Reshaping a minibinder for the regulatory protein RecX

A methionine, flanked along its helix by a phenylalanine and tyrosines, lay at the centre of this site on RecX from a Marinimicrobia bacterium. A 90-residue minibinder was modelled with its four-stranded sheet against that surface. All structures and binding effects below were computed, so experiments might tell a different story.

Target sequence: MGRMWKLTHKIQSIVPQKKRKNRFTVTLESGDVFGISGDVLISNPLDAGQTLTKKALKHLKRIETRQQIKIRILRLLSYRQRSRAEVLTLLKRKGYIEDDIVPVLDKLDSKGYMDDKAFAKMYASYLIKKQSLGRMAVKHKFSQHQIPHDLLNSILDELYVTYPPEKTVQQIMDKRISVRGNSLKEMKKLVNLLKRKGFRWQDIEPILNTVKWGP

Starting binder: SALEELLEGLERVLAEAREQRKKSPSVIVEVISDNFFLSAEAKGNRILLMIVFSDDDDDDDDPPLYFFALDIEELERMIERVREAVRRSR

A model of the two together, with the target as the first chain:
């Protein structure tokens, strides 16, 4: 009886973990233990006294690993949005293998959590309309998201038709002059600000030339 | 208040999502306020929702950004949690 247990794995107990809600410790009669999430238990019910084949146990542990990956991805996304490539890199650094990561990413991508095109459109709109950024700064913000350059450029071309950089530069200049005046020193500070916000000289120069700058 | 503005924005997203059940991926709501940026886009039977909260403490770091894919029921639950937060803030 005891020697035959190597062909099957009998569950001794399933006990809630004290420090982590919605997690359980599964103890096998062999003495082996592993953790399992409540979500995996709901979709893969287990009972004390149940016997699992070696194949069934390996499959269950893989399901748990992929559930851990899903939880980590959703937590990463709740803190800030990340591209598919960024998430893959971060999880590989955590020690997960690509064969377990990619199926989870594919499923989340199919549900719209990882839609790089929609993300790029919505994030670019935020950067342009709310943050008043020029093209160079927007491209810099996208460097960590690994969006294809042709896709990003197409999105930006469309958005800047509706939100011309020259109008934004004009608004920034007018507000700053009203507060700080039109001295040559203030012109230089304004140019530095506009460059930092990512506007190109071709966007800035015509607007600067509408003002007579003083001493 | 900021919470009341967010609640109104989310309720507008829900109303637009219920009326427009099309498959077209288009922006259905965009709200730009001092406190946040809210954008929603329909994709299939889900709503893609982006919320970026204002944060002027970190020039080099991105502000808190949330990107969700929600069905109608999930959005309703989110709205109810925000509604409760509004009630508690009064």
């Amino acid at each position: 009886m005891g020697r035959m247990w190597k062909l099957t794995h009998k569950i001794q107990s399933i006990v809630p973990q004290k420090k982590r809600k919605n997690r359980f410790t599964v103890t096998l009669e062999s003495g082996d233990v592993f953790g399992i999430s409540g979500d995996v238990l709901i979709s893969n019910p287990l009972d004390a006294g149940q016997t699992l084949t070696k194949k069934a146990l390996k499959h269950l542990k893989r399901i748990e690993t992929r559930q851990q990956i899903k939880i980590r991805i959703l937590r990463l996304l709740s803190y800030r949005q990340r591209s598919r490539a960024e998430v893959l890199t971060l999880l590989k650094r955590k020690g997960y293998i690509e064969d377990d990561i990619v199926p989870v990413l594919d499923k989340l991508d199919s549900k719209g959590y990882m839609d790089d095109k929609a993300f790029a459109k919505m994030y670019a709109s935020y950067l342009i309309k709310k943050q008043s950024l020029g093209r160079m700064a927007v491209k810099h913000k996208f460097s960590q998201h690994q969006i294809p350059h042709d896709l990003l450029n197409s999105i930006l071309d469309e958005l800047y038709v509706t939100y011309p950089p020259e109008k934004t530069v004009q608004q920034i200049m007018d507000k700053r002059i009203s507060v700080r005046g039109n001295s040559l020193k203030e012109m230089k500070k304004l140019v530095n600000l506009l460059k930092r916000k990512g506007f190109r000289w071709q966007d800035i120069e015509p607007i600067l030339n509408t003002v007579k700058w003083g001493p | 208040s900021a919470l009341e503005e967010l609640l109104e924005g989310l309720e507008r997203v829900l109303a637009e999502a219920r009326e427009q059940r099309k498959k077209s991926p288009s922006v259905i709501v965009e709200v730009i306020s001092d406190n946040f940026f809210l954008s929603a886009e329909a994709k299939g039977n889900r709503i893609l929702l982006m919320i970026v909260f204002s944060d002027d403490d970190d020039d080099d770091d991105d502000p808190p950004l949330y990107f969700f894919a929600l069905d109608i029921e999930e959005l309703e639950r989110m709205i109810e949690r925000v509604r409760e937060a509004v009630r508690r803030s009064r």

At the outset, the binder's Met50 and Phe67 rested on the target's Phe119 and Met122, while its first strand ran past the target's Lys129 and Lys130. Each variant was made from, and compared with, the best design so far, called the incumbent. Swaps always refer to binder positions.

1. The F67W variant's predicted affinity rose above that of the starting design. On the fourth strand, Phe67 had lain against the target's Gln81, Phe119 and Met122. Tryptophan kept these partners and also reached Ala118, although the binder's Leu65 lost hold of Gln81. The larger ring probably covered more of this mostly nonpolar patch, and the variant became the incumbent.

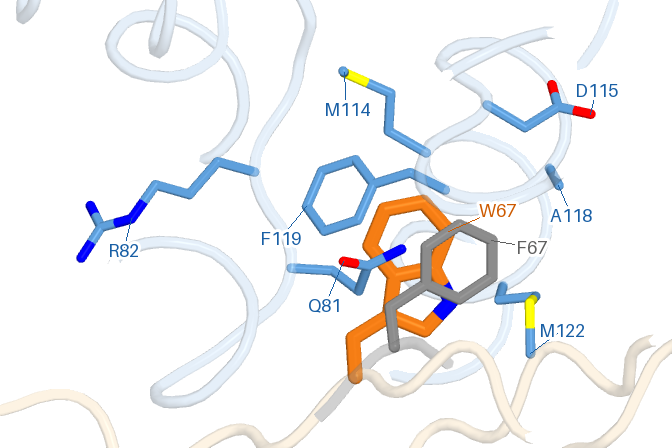
F67W beside the target's Gln81, Ala118, Phe119 and Met122, with the old side chain gray, the new one orange and target residues blue. Each close-up shows one of several predicted models, with close polar atoms joined by dashes; the discussion ignores those that don't recur across predictions.

2. With D56N, the binder was predicted to bind about as before. Neither the aspartate nor the asparagine at this loop position made lasting contact with RecX, so removing the charge apparently cost little. The incumbent stayed.

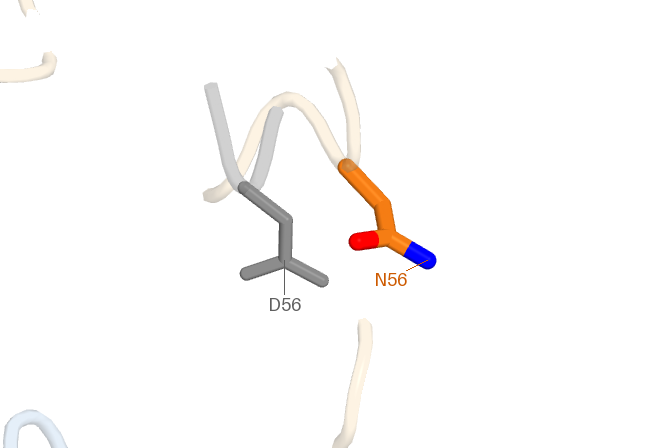
D56N, with the old binder laid onto the new pose and no target residue near enough to draw.

3. Here W67P was examined, and predicted binding was greatly diminished. Proline only grazed the target's Gln81, giving up Ala118, Phe119 and Met122. The binder shifted, its Met50 leaving Phe119 and Tyr123 and its Lys43 leaving Asp115. Besides being small, proline lacks the backbone NH used in strand pairing, so it may have disturbed the sheet too. Trp67 was retained.

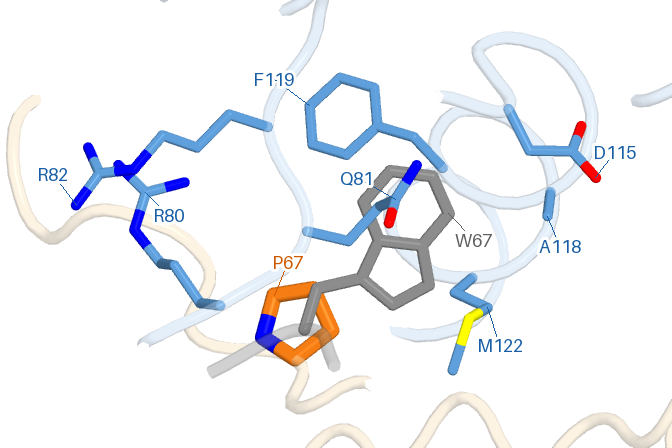
W67P near the target's Gln81, Ala118, Phe119 and Met122.

4. For the variant combining E30R, I32T, F36L and L65N, computed affinity sank far below the incumbent's. No reliable binding arrangement emerged. The binder's Glu30 had formed a salt bridge with the target's Lys129 and a hydrogen bond to Ser125, so arginine may have brought repulsion. However, Ile32 had also leaned on Lys129 and Lys130, Phe36 had brushed Lys130, and Leu65 had met Tyr123. No single swap could be blamed, and all were dropped.

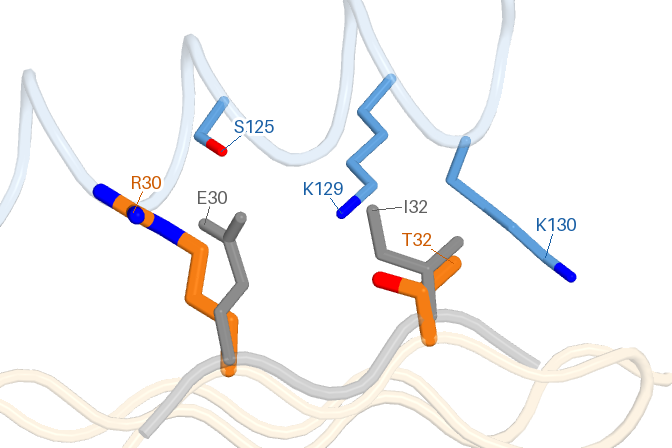
E30R and I32T near the target's Ser125, Lys129 and Lys130.

5. Given E41M, the binder was expected to bind more readily. On the second strand, Glu41 had paired with the target's Lys121 in the starting design, but in the incumbent it only skimmed Ala118, Lys121 and Met122. Methionine settled against Ala118 and Met122. A flexible, nonpolar chain seemed to suit these neighbours better than an underused charge, and this variant became the incumbent.

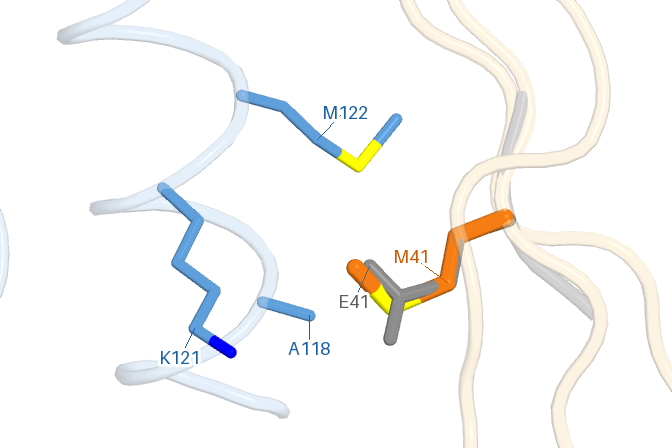
E41M beside the target's Ala118, Lys121 and Met122.

6. When M50N was tried, modelled binding was sharply weakened. Met50, on the third strand, had nestled against the target's Phe119, Met122 and Tyr123. With asparagine, the binder could not be placed with confidence. A short, polar amide was probably a poor substitute in the hydrophobic middle of the interface, and the swap was discarded.

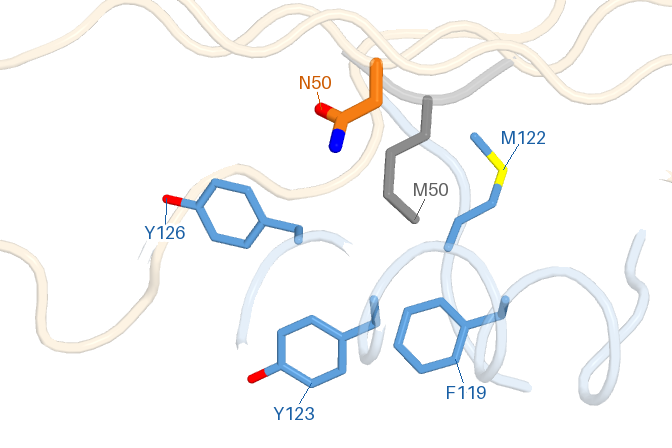
M50N near the target's Phe119, Met122, Tyr123 and Tyr126.

7. The S33W variant's affinity probably stayed level with the incumbent's. This first-strand position hydrogen-bonded to the target's Lys130 through the backbone, an interaction that tryptophan preserved without adding any of its own. A salt bridge appeared between the binder's Asp56 and Lys130, but brought no evident benefit. Ser33 remained.

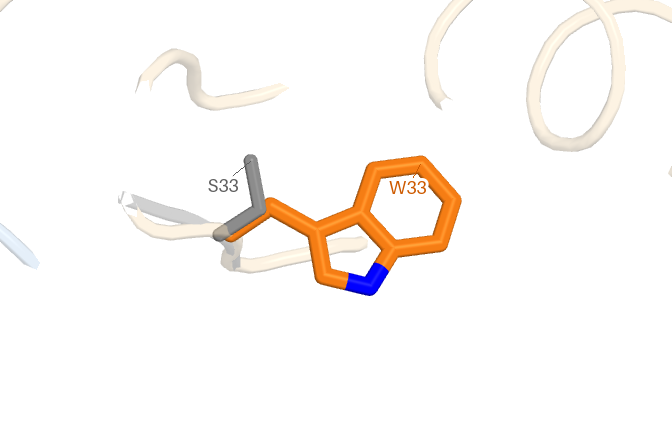
S33W, with no target residue close enough to be shown.

8. Carrying D34E, P63S, L65V and W67I, the binder was predicted to bind less readily. Glu34 kept the backbone bond to the target's Lys130, Ser63 lost proline's faint touch on Tyr126 and Gln131, and Val65 met Tyr126 as well as Tyr123. Ile67 held Gln81, Phe119 and Met122 but missed Ala118, while contacts elsewhere were both gained and lost. The smaller residue at 67 was a plausible cause, though it was not isolated. The incumbent stood.

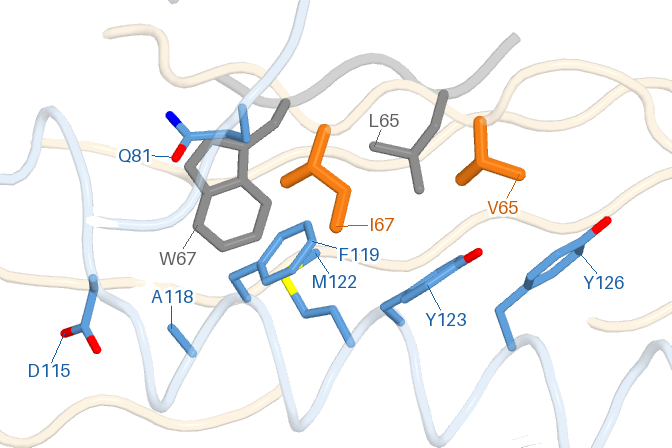
W67I and L65V among the target's Gln81, Ala118, Phe119, Met122, Tyr123 and Tyr126.

9. Next came E30I, S33N, L65I and A69G, which together greatly reduced predicted binding. Ile30 could form neither the salt bridge to the target's Lys129 nor the hydrogen bond to Ser125, and Gly69 gave up alanine's contact with Tyr113. Asn33 and Ile65 preserved their predecessors' interactions. The losses at 30 and 69 were the likelier causes, but could not be separated. The set was rejected.

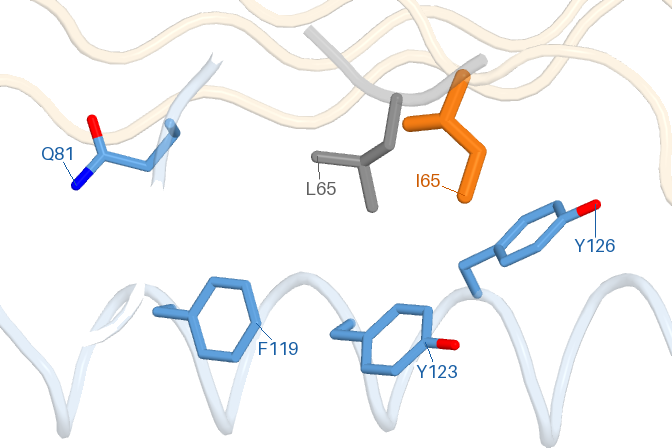
L65I near the target's Gln81, Phe119, Tyr123 and Tyr126.

10. The L65E variant's computed affinity roughly matched the incumbent's. Like leucine, glutamate lay against the target's Tyr123, perhaps using its carbon stem while its charge stayed in water. Nearby contacts were reshuffled, with the binder's Met50 trading Phe119 for Tyr126 and its Trp67 leaving Ala118. This fourth-strand position appeared tolerant, and Leu65 was kept.

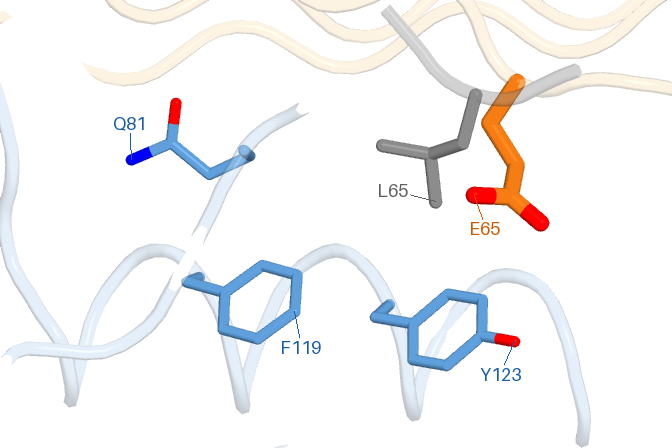
L65E beside the target's Gln81, Phe119 and Tyr123.

11. After L48Q, the binder was expected to hold the target much as before. Leu48, on the third strand, had rested on the target's Asp115. Glutamine instead hydrogen-bonded to the backbone of Gly112, while the binder's Met50 slipped off Phe119. The new bond may have offset the lost packing beside this target loop. The swap was not adopted.

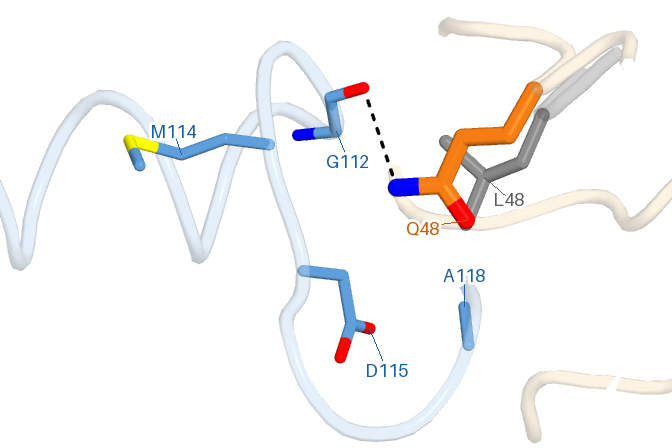
L48Q near the target's Gly112, Met114, Asp115 and Ala118.

12. Here V52A was tested, leaving predicted binding essentially unaffected. Alanine still touched the target's Tyr126 from the third strand, and the binder's Met50 and Leu65 now met that ring too, possibly compensating for the smaller side chain. Met50 lost Phe119, and Trp67 lost Ala118. The incumbent was unchanged.

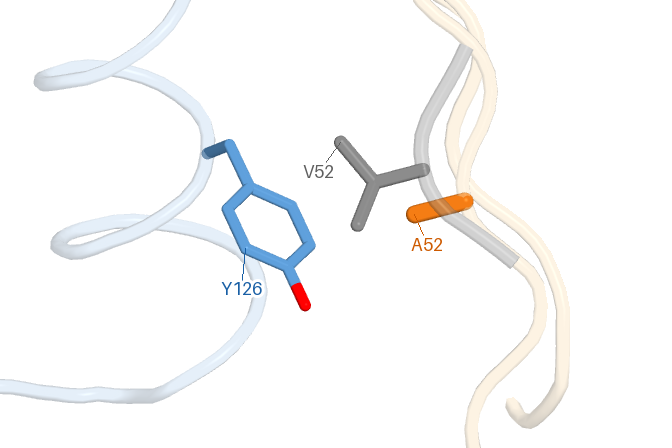
V52A next to the target's Tyr126.

13. The L49E variant's predicted affinity fell far below the incumbent's. No dependable complex was obtained, yet Leu49 had hardly reached the target's Met122, so its contacts did not explain the drop. Side chains alternate between the faces of a strand, and positions 48 and 50 faced RecX. Leu49 therefore probably pointed into the binder's own core, where a charge could upset the fold. Leucine stayed.

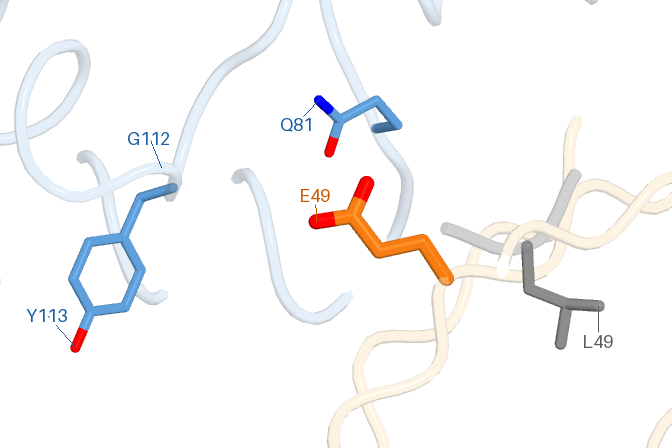
L49E with the target's Gln81, Gly112 and Tyr113.

14. With L48I, M50F, V52I and L70I, the binder was predicted to bind more readily. Ile48 exchanged the target's Asp115 for Gly112 and Met122. Phe50 kept methionine's partners, Phe119, Met122 and Tyr123, while Ile52 added Tyr123 to Tyr126. Position 70 made no persistent target contact either way. Elsewhere, the binder's Trp67 left Met122, and its Lys43, Arg46 and Asp62 picked up contacts with Ser110, Lys111 and Gln144, respectively. The third strand may have fitted the helix more snugly, but the credit belonged to the group. All four swaps entered the new incumbent.

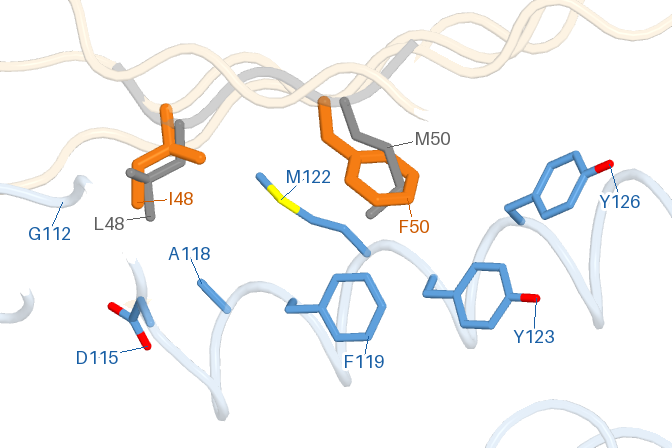
M50F and L48I against the target's Gly112, Phe119, Met122, Tyr123 and Tyr126.

15. When E30D, M41L, F50K and L65M were combined, modelled binding was severely diminished. No trustworthy placement was found. Lysine put a charge where Phe50 had met the target's Phe119, Met122 and Tyr123, a likely liability given the result with asparagine. Still, the shorter Asp30 might have struggled to reach Lys129, and the other swaps altered residues that had covered Ala118, Phe119, Met122 and Tyr123. None was carried forward.

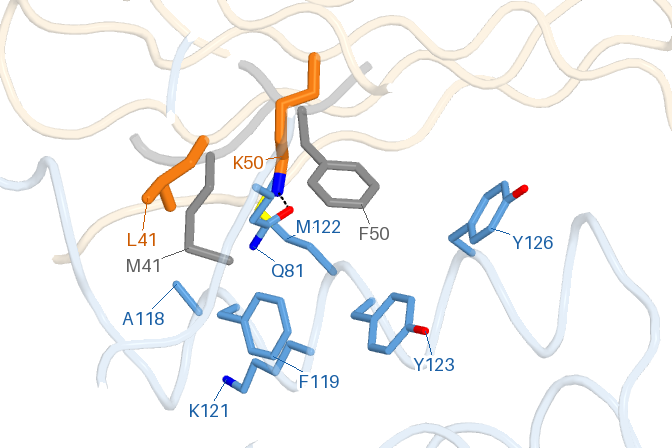
F50K and M41L near the target's Ala118, Phe119, Met122 and Tyr123.

16. The P63D variant's affinity was predicted to remain about level with the incumbent's. Pro63, in a loop, had just brushed the target's Tyr126. Aspartate hydrogen-bonded to it, and the binder's Phe37 gained contact with Lys130. An exposed hydrogen bond competes with water, which may explain the lack of benefit. Pro63 stayed.

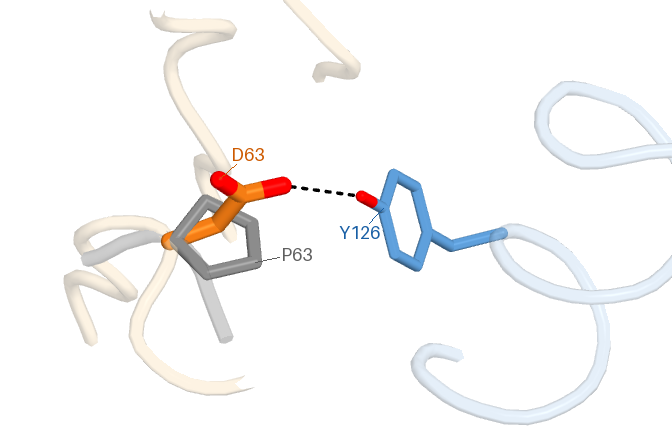
P63D beside the target's Tyr126.

17. Bearing D34S, S39R, P63D and W67M, the binder was expected to bind far less readily. Its position on RecX became uncertain. Trp67 had spanned the target's Gln81, Asp115, Ala118 and Phe119 and hydrogen-bonded to the backbone of Gly112, a combination methionine was unlikely to reproduce. Arginine brought bulk and charge where Ser39 had touched Met122. Asp34 had bonded to Lys130 through its backbone, and P63D alone had been neutral, so suspicion fell mainly on positions 39 and 67. The incumbent was retained.

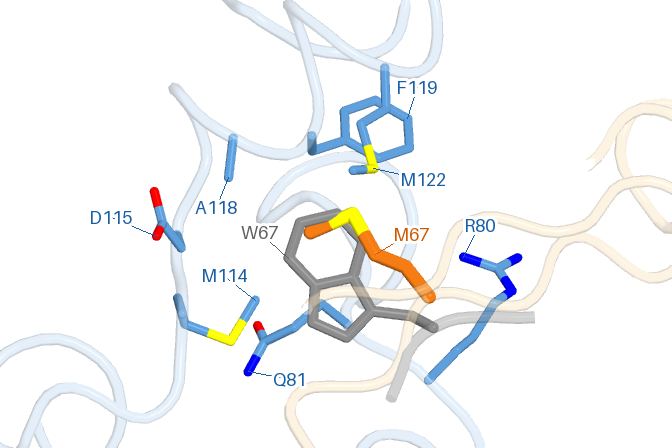
W67M near the target's Gln81, Asp115, Ala118 and Phe119.

The best design overall was variant 14, carrying E41M, L48I, M50F, V52I, F67W and L70I. Its predicted binding was far better than the starting design's, and its interface was modelled with confidence.

Final binder: SALEELLEGLERVLAEAREQRKKSPSVIVEVISDNFFLSAMAKGNRIILFIIFSDDDDDDDDPPLYWFAIDIEELERMIERVREAVRRSR

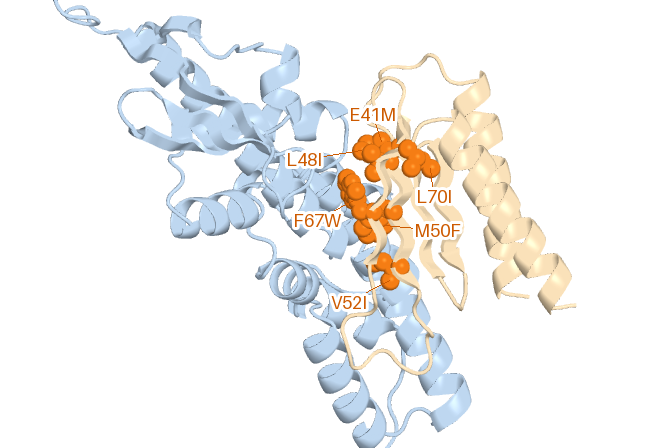
The whole final complex, with the target pale blue, the binder pale orange and side chains that differ from the start as orange spheres.

The predictions favored a broad hydrophobic cover over the target's Ala118, Phe119, Met122, Tyr123 and Tyr126. On the binder, tryptophan at 67 and methionine at 41 each helped alone. Position 50 suited a large nonpolar side chain, with phenylalanine flanked by isoleucines at 48 and 52 doing best as a group. Around this centre, every incumbent kept Glu30 paired with the target's Lys129 and Ser125, and backbone bonds from positions 33 and 34 to Lys130. Glutamate at 30 looked worth preserving, though it was only ever replaced alongside other swaps.

Single swaps at binder positions 33, 48, 52, 56, 63 and 65 made little predicted difference, even when they added a hydrogen bond. The predictions argued against proline at 67, a polar side chain at 50 and a charge at the apparently inward-facing 49, and more tentatively against shrinking Trp67 or crowding position 39.